Researcher: The target is the Doc toxin (death on curing protein) from Bacteroidota: MAKKIKWSPLAEREFKEIIAYWTNRNKSESFSEKLIDLFEDATELIATFPEMGRSTDIENVRQKLVRDYLIFYEVDGEIINILTVWDPRQNPDKLELR

The starting antibody Fv, numbered sequentially along each chain, is: VH: EVQLVESGGGLVQPGGSLRLSCAASGFANSNGARHWVRQAPGKGLEWVAYIYRLLDYTSYADSVKGRFTISADTSKNTAYLQMNSLRAEDTAVYYCARKLVGYDDRPGNALAYWGQGTLVTVSS VL: DIQMTQSPSSLSASVGDRVTITCRASQSIDNEAAWYQQKPGKAPKLLIYSNSNLQSGVPSRFSGSRSGTDFTLTISSLQPEDFATYYCQQLNEYFRLTFGQGTKVEIK

A model of the two together, with the target as the first chain:
């Protein structure tokens, strides 16, 4: 029933960088661990209910807000491709989907 | 159906090593987290270790730090617990578990999925 | 670290009795307790999550509540299949789990 989650190299790198950023900034892993837990929950939900995320201007690409970040994902048959993890406070011109 | 199956338990001498496996099936996300929880004979539950494979993020109980290493192979949807320098107090049934999926900013921390456990006996 | 003190450690009860088990956290936390039932030779089974939510398939005679740092599991009318050991669990930090010592519910 649930689709398979596949992380792009870009999205994986972005998530690692986000986790490292918060651990270093806070001198603590507490918030980083919260984010890991929230992202795990969000991606499991996306795998089960792919259409729950908001549509984007790009066909088959949706977005899901997780705390302060947007997960952009593509529904590709039985696979969900996690495309990028985006801080919406960044310059939107830097956002590249596909 | 979601399923977790532990294996690799057995009898080992103090100071020895053993590797436990937790095979998962029916889960969509092979990068999802795994917990190990143990229960000594006649005793309560003790959390042991955690891994989130996507990031190779691990955490350990103080009682096992430096001796146990948790890892995962997402191609096989399997988590492992490498146990070194085993002591008599490590004798327990070892359970593999995963948490309940949450739908909001306060995800559930409850362990909804458990295997049947594998017995590790450390005895001379 | 948060300590979870569970009481009583054991109790004897008859079918039909109302049973109450209490678990106290040593500190106030952002606090979602879980409750587990375990029968001999079996893995724990989740009963209650987020203090009071019934897991799928759990009978409505089980309920959970919270008052401050005290968390309570109630069985409104004990059934023969409810004789087991019960554990509370609370998250102190994400991923670090703490269990109570357990409460054995025995037949009187």
């Amino acid at each position: 029933m649930a689709k398979k989650i596949k992380w792009s190299p870009l999205a994986e790198r972005e998530f690692k960088e986000i986790i490292a950023y918060w651990t270093n900034r806070n001198k603590s892993e507490s918030f980083s661990e919260k984010l890991i837990d929230l992202f795990e929950d969000a991606t499991e939900l996306i795998a089960t209910f792919p259409e729950m995320g908001r549509s984007t201007d790009i066909e088959n690409v949706r977005q899901k807000l997780v705390r302060d970040y947007l997960i952009f994902y593509e529904v590709d048959g039985e696979i969900i491709n996690i495309l990028t993890v985006w801080d919406p406070r960044q310059n939107p011109d830097k956002l590249e989907l596909r | 159906e979601v399923q977790l199956v532990e294996s690799g338990g057995g009898l080992v001498q103090p100071g020895g090593s053993l590797r436990l496996s937790c095979a998962a099936s029916g889960f969509a996300n092979s990068n999802g987290a795994r917990h190990w929880v143990r229960q000594a004979p006649g005793k309560g539950l003790e959390w042991v270790a955690y891994i989130y494979r996507l990031l190779d993020y691990t955490s350990y109980a103080d009682s096992v730090k430096g001796r146990f290493t948790i890892s995962a192979d997402t191609s096989k949807n399997t988590a492992y617990l490498q146990m070194n320098s085993l002591r008599a107090e490590d004798t327990a049934v070892y359970y593999c578990a995963r948490k309940l999926v949450g739908y909001d900013d306060r995800p559930g921390n409850a362990l909804a999925y458990w295997g049947q456990g594998t017995l590790v006996t450390v005895s001379s | 670290d948060i300590q979870m003190t569970q009481s009583p450690s054991s109790l004897s009860a008859s079918v039909g009795d109302r049973v109450t088990i209490t678990c106290r956290a040593s500190q106030s936390i952002d606090n979602e307790a879980a409750w587990y039932q375990q029968k001999p030779g079996k893995a724990p089974k989740l009963l209650i999550y987020s203090n009071s939510n019934l897991q799928s398939g759990v009978p409505s005679r089980f309920s959970g509540s919270r008052s401050g740092t005290d968390f309570t599991l109630t069985i409104s009318s004990l059934q023969p299949e409810d004789f087991a050991t019960y554990y509370c669990q609370q998250l102190n930090e994400y991923f670090r789990l703490t269990f109570g010592q357990g409460t054995k519910v025995e037949i009187k």

Modeller: All structures and binding changes here are computed predictions rather than measurements.

Researcher: Is tryptophan in place of VL Tyr94, in CDR-L3, likely to hurt the interaction?

Modeller: Yes, it likely does. Both rings rest against the target's Glu33, so the extra bulk finds no new partner. VH Asn29 gains a backbone hydrogen bond to target Glu44, and the contacts don't explain the decline. The starting design remains the running best.

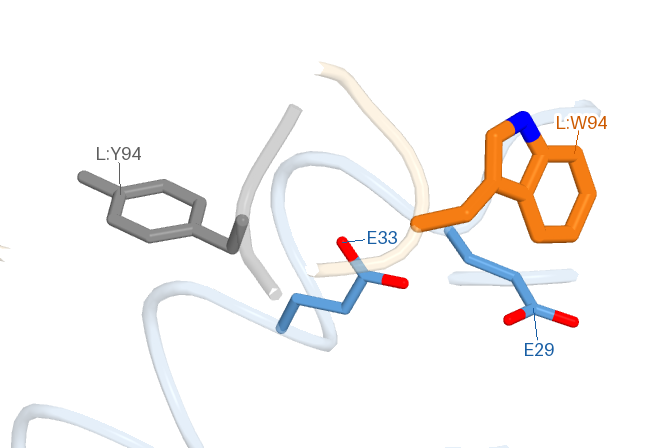
Tryptophan in place of VL Tyr94 near Glu29 and Glu33, with the old side chain gray, the new one orange and target residues blue. Each close-up shows one of several predicted models, with close polar atoms joined by dashes; the text counts only contacts that most of the models share.

Researcher: Do serines in place of VH Asn31 and Ala33, in CDR-H1, favour binding or disfavour it?

Modeller: They favour it, in the prediction. Ser33 keeps alanine's backbone hydrogen bond to target Glu40 and adds one through its hydroxyl, a good partner for a carboxylate. That may be the gain, though the substitutions aren't separated. Ser31 gives up only a faint touch on target Trp7. This mutant becomes the running best.

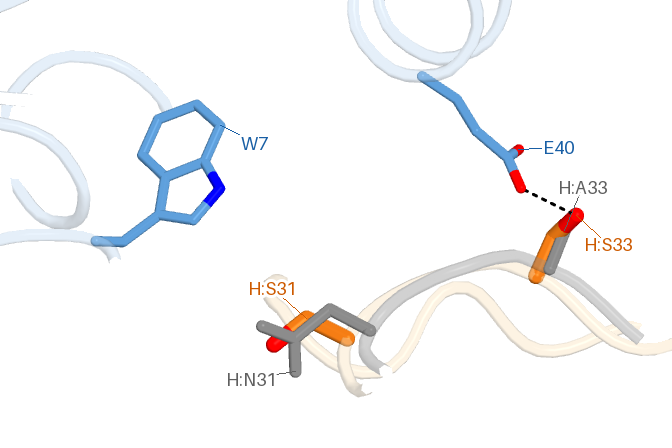
Serines in place of VH Asn31 and Ala33, with target Trp7 and Glu40.

Researcher: Before I put arginine in place of VH Lys99, in CDR-H3, on the order sheet, does it hurt binding?

Modeller: No, it's predicted to help. Lysine forms salt bridges with target Asp37 and Asp41 but merely lies against Glu40. Arginine pairs with all of them, probably because its broad guanidinium group can span neighbouring carboxylates. Arg99 joins the running best.

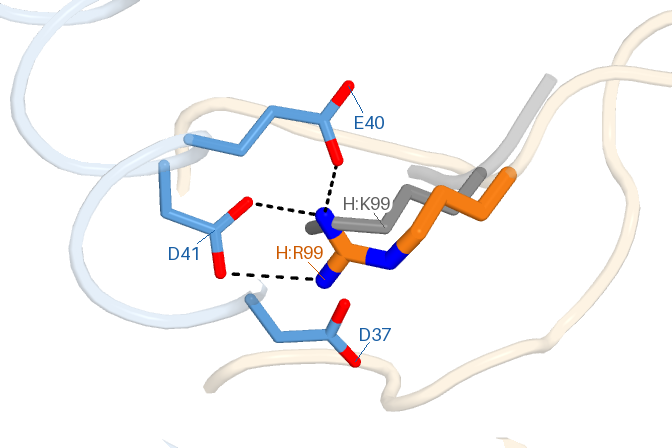
Arginine in place of VH Lys99, with target Asp37, Glu40 and Asp41.

Researcher: Do histidine in place of VH Arg98, isoleucine in place of Val101 and aspartate in place of Gly108 make a better binder?

Modeller: No, a far worse one is predicted, with no reliable binding pose. In the running best, Arg98 forms salt bridges with target Glu40 and Glu44, Val101 sits against both, and Gly108 makes no lasting contact. Trading a positive charge for mostly neutral histidine while adding an acid plausibly suits this acidic helix poorly, but I can't apportion the blame.

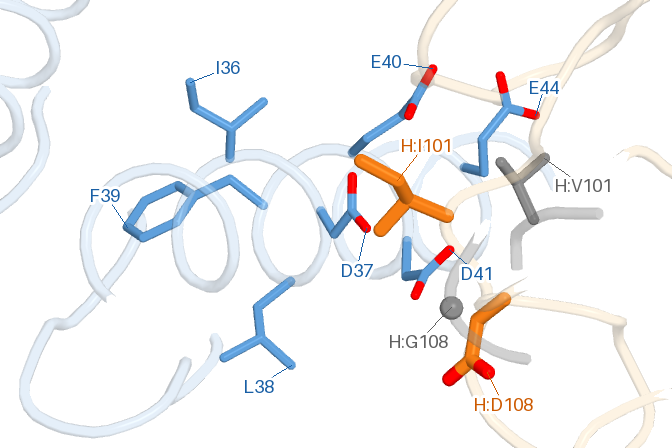
Isoleucine in place of VH Val101 and aspartate in place of Gly108, overlaid on the earlier pose beside target Ile36 through Asp41 and Glu44.

Researcher: Are aspartate in place of VH Ser33 and serine in place of VL Tyr94 likely to hurt?

Modeller: Yes, probably badly, and the placement becomes uncertain. Aspartate would put a negative charge where serine hydrogen-bonds to target Glu40. The VL substitution removes a ring lying against target Glu33 and Lys34. Either could contribute, and neither is kept.

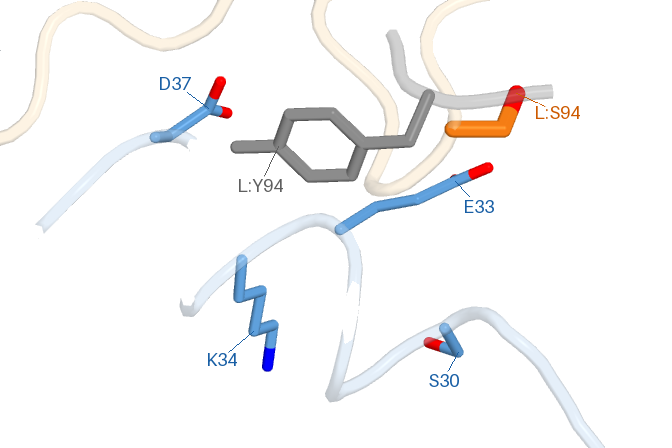
Serine in place of VL Tyr94, with target Ser30, Glu33, Lys34 and Asp37.

Researcher: Does leucine in place of VL Phe95 favour binding or disfavour it?

Modeller: It's predicted to disfavour it. Leucine still meets target Glu33, and VH Asn29 picks up contact with target Glu44. The flat ring may cover Glu33 better, though the contacts don't establish that. Phe95 stays.

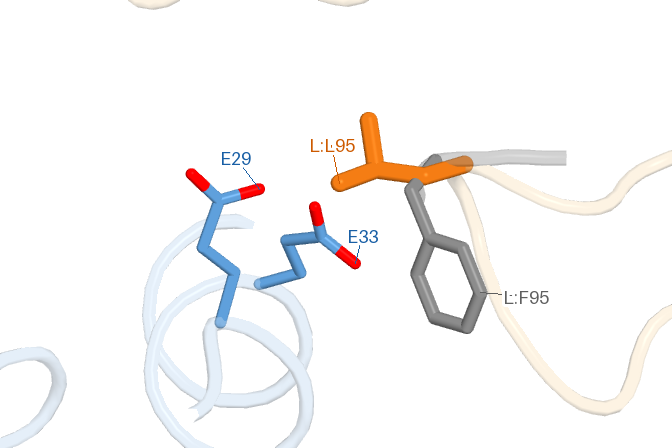
Leucine in place of VL Phe95, with target Glu29 and Glu33.

Researcher: Before I order tyrosine in place of VH Leu55 and histidine in place of VH Arg106, do they hurt binding?

Modeller: Yes, predicted binding suffers greatly. Leu55, in CDR-H2, nestles against target Phe15, Lys16 and Ile36, whereas tyrosine finds no stable contact, perhaps being too large. His106 touches target Asp37 and Leu38 and hydrogen-bonds to Asp41, but lacks arginine's salt bridges to those aspartates. The running best stands.

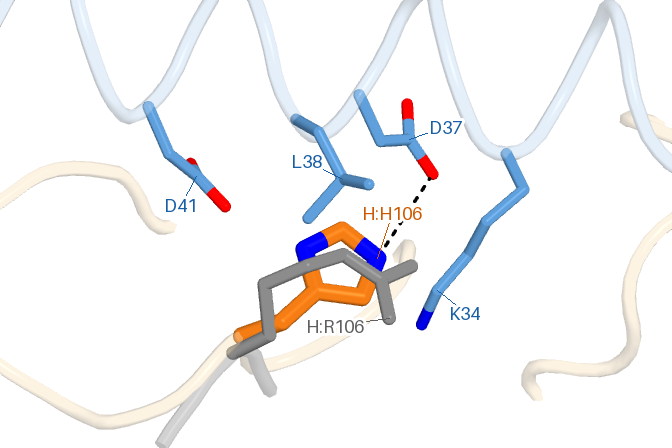
Histidine in place of VH Arg106, with target Lys34, Asp37, Leu38 and Asp41.

Researcher: Do methionine in place of VH Leu55 and aspartate in place of VH Tyr57 make a better binder?

Modeller: No, the prediction is much worse. Methionine keeps leucine's partners and also reaches target Ile19. Tyr57 covers target Ile19, Glu33 and Ile36 and hydrogen-bonds to Glu33, while aspartate only grazes Ile36. I suspect that short acid in an acidic neighbourhood, although VH Tyr52 also loses target Phe15 and VH Arg106 its salt bridge to Asp37.

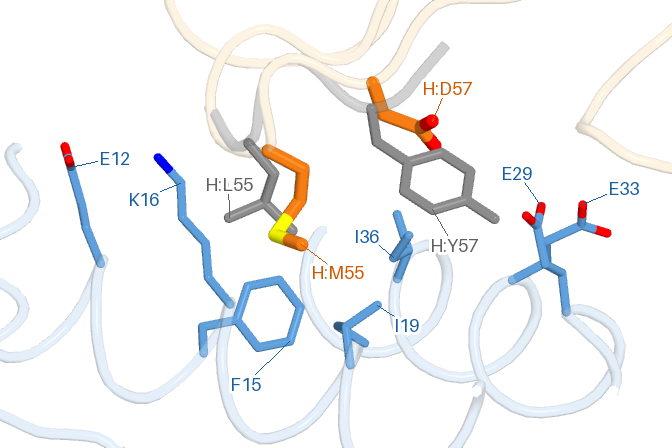
Methionine in place of VH Leu55 and aspartate in place of Tyr57, with target residues including Phe15, Ile19, Glu33 and Ile36.

Researcher: Are isoleucine in place of VH Ser33, threonine in place of Tyr57 and glutamate in place of Gly102 likely to hurt?

Modeller: Yes, a large loss is expected, with no dependable pose. Isoleucine has no hydroxyl for target Glu40, and threonine lacks tyrosine's reach. Glutamate brings negative charge to where Gly102's backbone bonds to target Asp41. Any of these could be responsible.

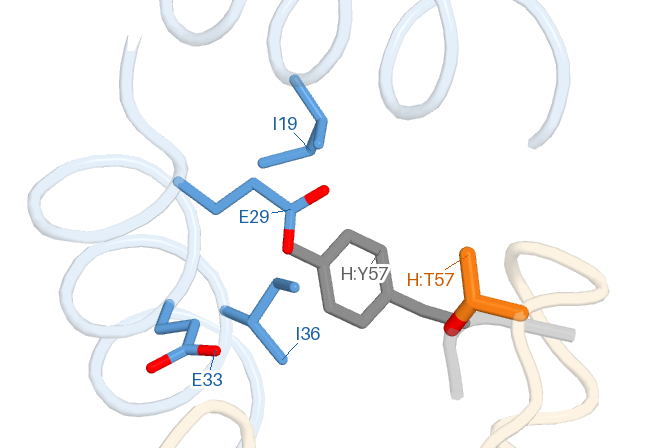
Threonine in place of VH Tyr57, with target Ile19, Glu29, Glu33 and Ile36.

Researcher: Does asparagine in place of VH Val101 favour binding or disfavour it?

Modeller: It disfavours it, as modelled. Valine lies against target Glu40 and Glu44, and asparagine keeps only Glu44. VH Arg106 loses hold of target Asp37 and Leu38, while VH Asn29 and Tyr103 gain contacts. A nonpolar group may sit better on the glutamates' carbon stems. Val101 stays.

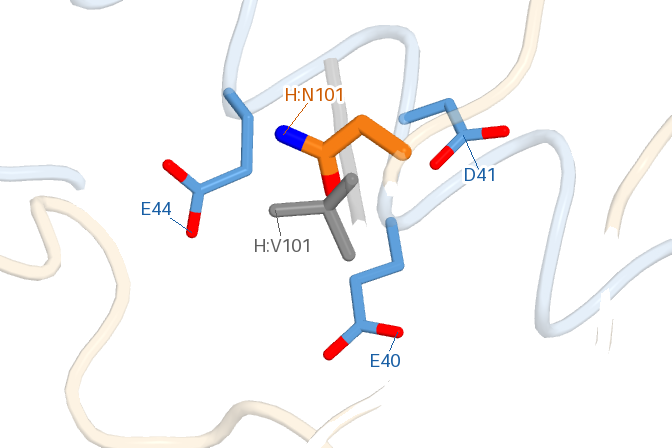
Asparagine in place of VH Val101, with target Glu40, Asp41 and Glu44.

Researcher: Before I order glycine in place of VH Leu55 and leucine in place of VH Arg98, do they hurt binding?

Modeller: Yes, severely by prediction, leaving no trustworthy pose. Glycine has no side chain for the patch around target Phe15, and leucine cannot form salt bridges with Glu40 and Glu44. A hydrophobic anchor and a charged one go together, so their separate costs are unknown.

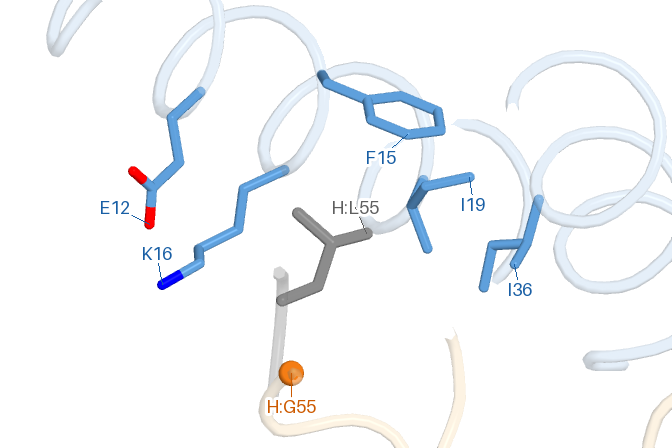
Glycine in place of VH Leu55, overlaid on the earlier pose with target Glu12, Phe15, Lys16, Ile19 and Ile36.

Researcher: Do aspartate in place of VH Ser33 and tyrosine in place of VH Gly102 make a better binder?

Modeller: No, a far worse one is expected, again without a settled pose. I can't tell whether the backbone bond from position 102 to target Asp41 survives. Both mutants carrying Asp33 fare this way, which suggests repulsion from target Glu40 without isolating it.

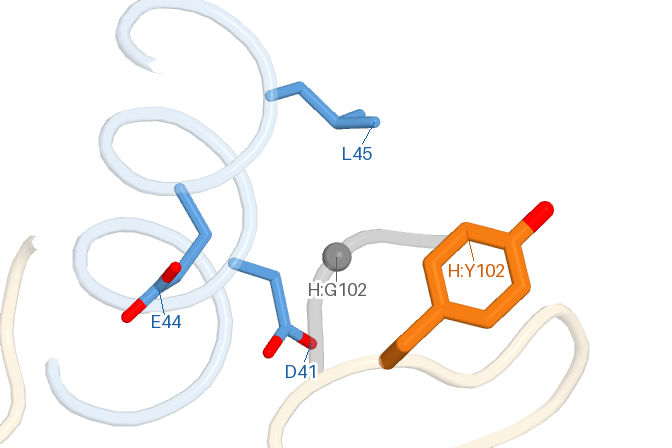
Tyrosine in place of VH Gly102, with target Asp41, Glu44 and Leu45.

Researcher: Are phenylalanine in place of VH Tyr52 and tyrosine in place of VH Leu55 likely to hurt?

Modeller: Yes, likely a great deal. Phe52 retains tyrosine's contacts with target Phe15, Ile36 and Glu40. Tyr55 touches target Lys16 and Ile19 but misses Phe15 and Ile36, and VH Gly102 loses its bond to Asp41. Poor fit at 55 seems the likelier cause. The running best is unchanged.

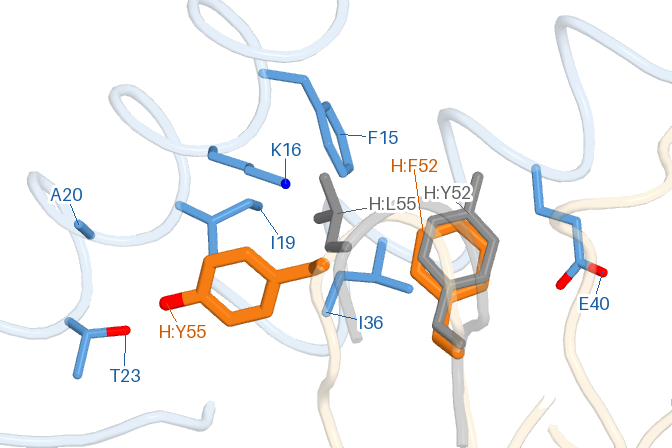
Phenylalanine in place of VH Tyr52 and tyrosine in place of Leu55, with target residues including Phe15, Lys16, Ile19, Ile36 and Glu40.

Researcher: Do tyrosines in place of VH Gly102 and Arg106, with glycine in place of VL Tyr94, favour binding or disfavour it?

Modeller: They're predicted to favour it. Tyr102 preserves the backbone bond to target Asp41. Gly94 trades ring contacts for a backbone hydrogen bond to target Glu33. Tyr106 makes no lasting contact, so arginine's salt bridges are dispensable in this combination.

Elsewhere, VH Asp56 forms a salt bridge with target Lys16 and VH Asn29 engages Glu44, while VH Tyr57 and Val101 shed some packing. The interface may be settling differently, and no single substitution can take the credit. All three enter the running best.

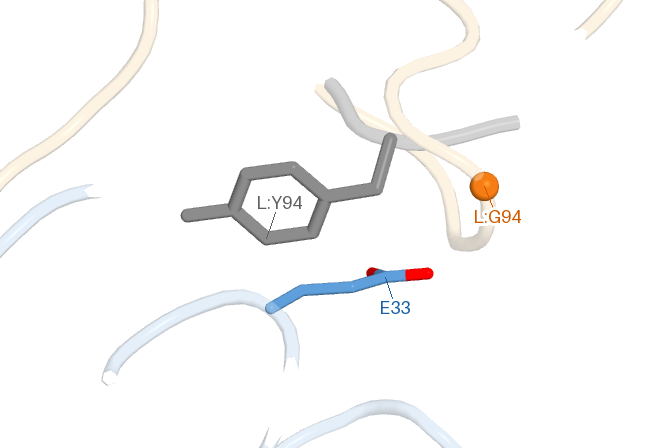
Glycine in place of VL Tyr94 beside target Glu33, with the old binder overlaid on the new pose.

Researcher: Before I order alanine in place of VH Gly32 and threonine in place of VH Tyr102, do they hurt binding?

Modeller: Yes, predicted binding suffers. Alanine, like glycine, just brushes target Glu40. Threonine bonds to target Asp41 through its side chain instead of its backbone. VH Asn29 loses its hydrogen bond to target Thr43, but VH Arg99 and VL Glu93 gain others, so the contacts give no clear explanation. Neither substitution is kept.

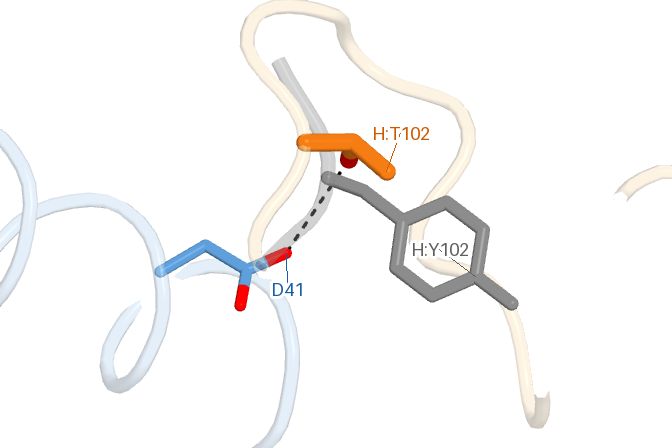
Threonine in place of VH Tyr102, with target Asp41.

Researcher: Do aspartate in place of VH Val101 and asparagine in place of VH Tyr102 make a better binder?

Modeller: No, a much worse one is predicted. Valine rests on target Asp41, Glu44 and Leu45, whereas aspartate sits close to Asp41 and probably repels it. Asn102 loses the backbone bond to Asp41, and VH Asp56 its salt bridge to target Lys16. New contacts elsewhere evidently don't compensate.

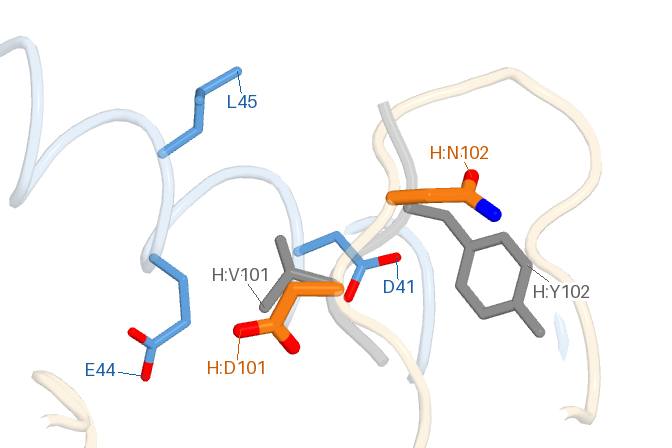
Aspartate in place of VH Val101 and asparagine in place of Tyr102, with target Asp41, Glu44 and Leu45.

Researcher: Which design is best overall?

Modeller: The one carrying VH Ser31, Ser33, Arg99, Tyr102 and Tyr106 with VL Gly94. It has a confidently modelled interface and is predicted to bind far better than the start: VH: EVQLVESGGGLVQPGGSLRLSCAASGFANSSGSRHWVRQAPGKGLEWVAYIYRLLDYTSYADSVKGRFTISADTSKNTAYLQMNSLRAEDTAVYYCARRLVYYDDYPGNALAYWGQGTLVTVSS VL: DIQMTQSPSSLSASVGDRVTITCRASQSIDNEAAWYQQKPGKAPKLLIYSNSNLQSGVPSRFSGSRSGTDFTLTISSLQPEDFATYYCQQLNEGFRLTFGQGTKVEIK

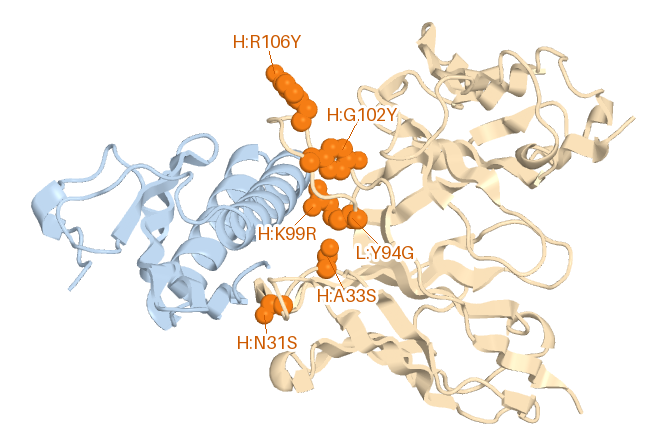
The final complex, with the target pale blue, the binder pale orange and side chains that differ from the start as orange spheres.

Researcher: What does this target want from a binder?

Modeller: The predictions favour positive charges and hydrogen-bond donors along its acidic helix. That means arginines at VH 98 and 99 for target Asp37, Glu40, Asp41 and Glu44, a small hydroxyl at VH 33 for Glu40, and backbone bonds from VH 102 to Asp41 and VL 94 to Glu33. VH Asn29 and Tyr57 add hydrogen bonds toward either end.

They also favour close nonpolar packing: VH Leu54 and Leu55 around target Phe15, VH Tyr52 and VL Phe95 on Ile36, and VH Val101 and Tyr103 on Leu45.

An acid suits VH 56, opposite target Lys16, but mutants with acids at VH 33, 57, 101, 102 or 108 all fare poorly. The predictions also discourage replacing VH Arg98 or putting tyrosine or glycine at VH 55. Those warnings come from combined substitutions, so they are less direct than the evidence against VH Asn101, VL Trp94 and VL Leu95, each of which lowers predicted binding on its own.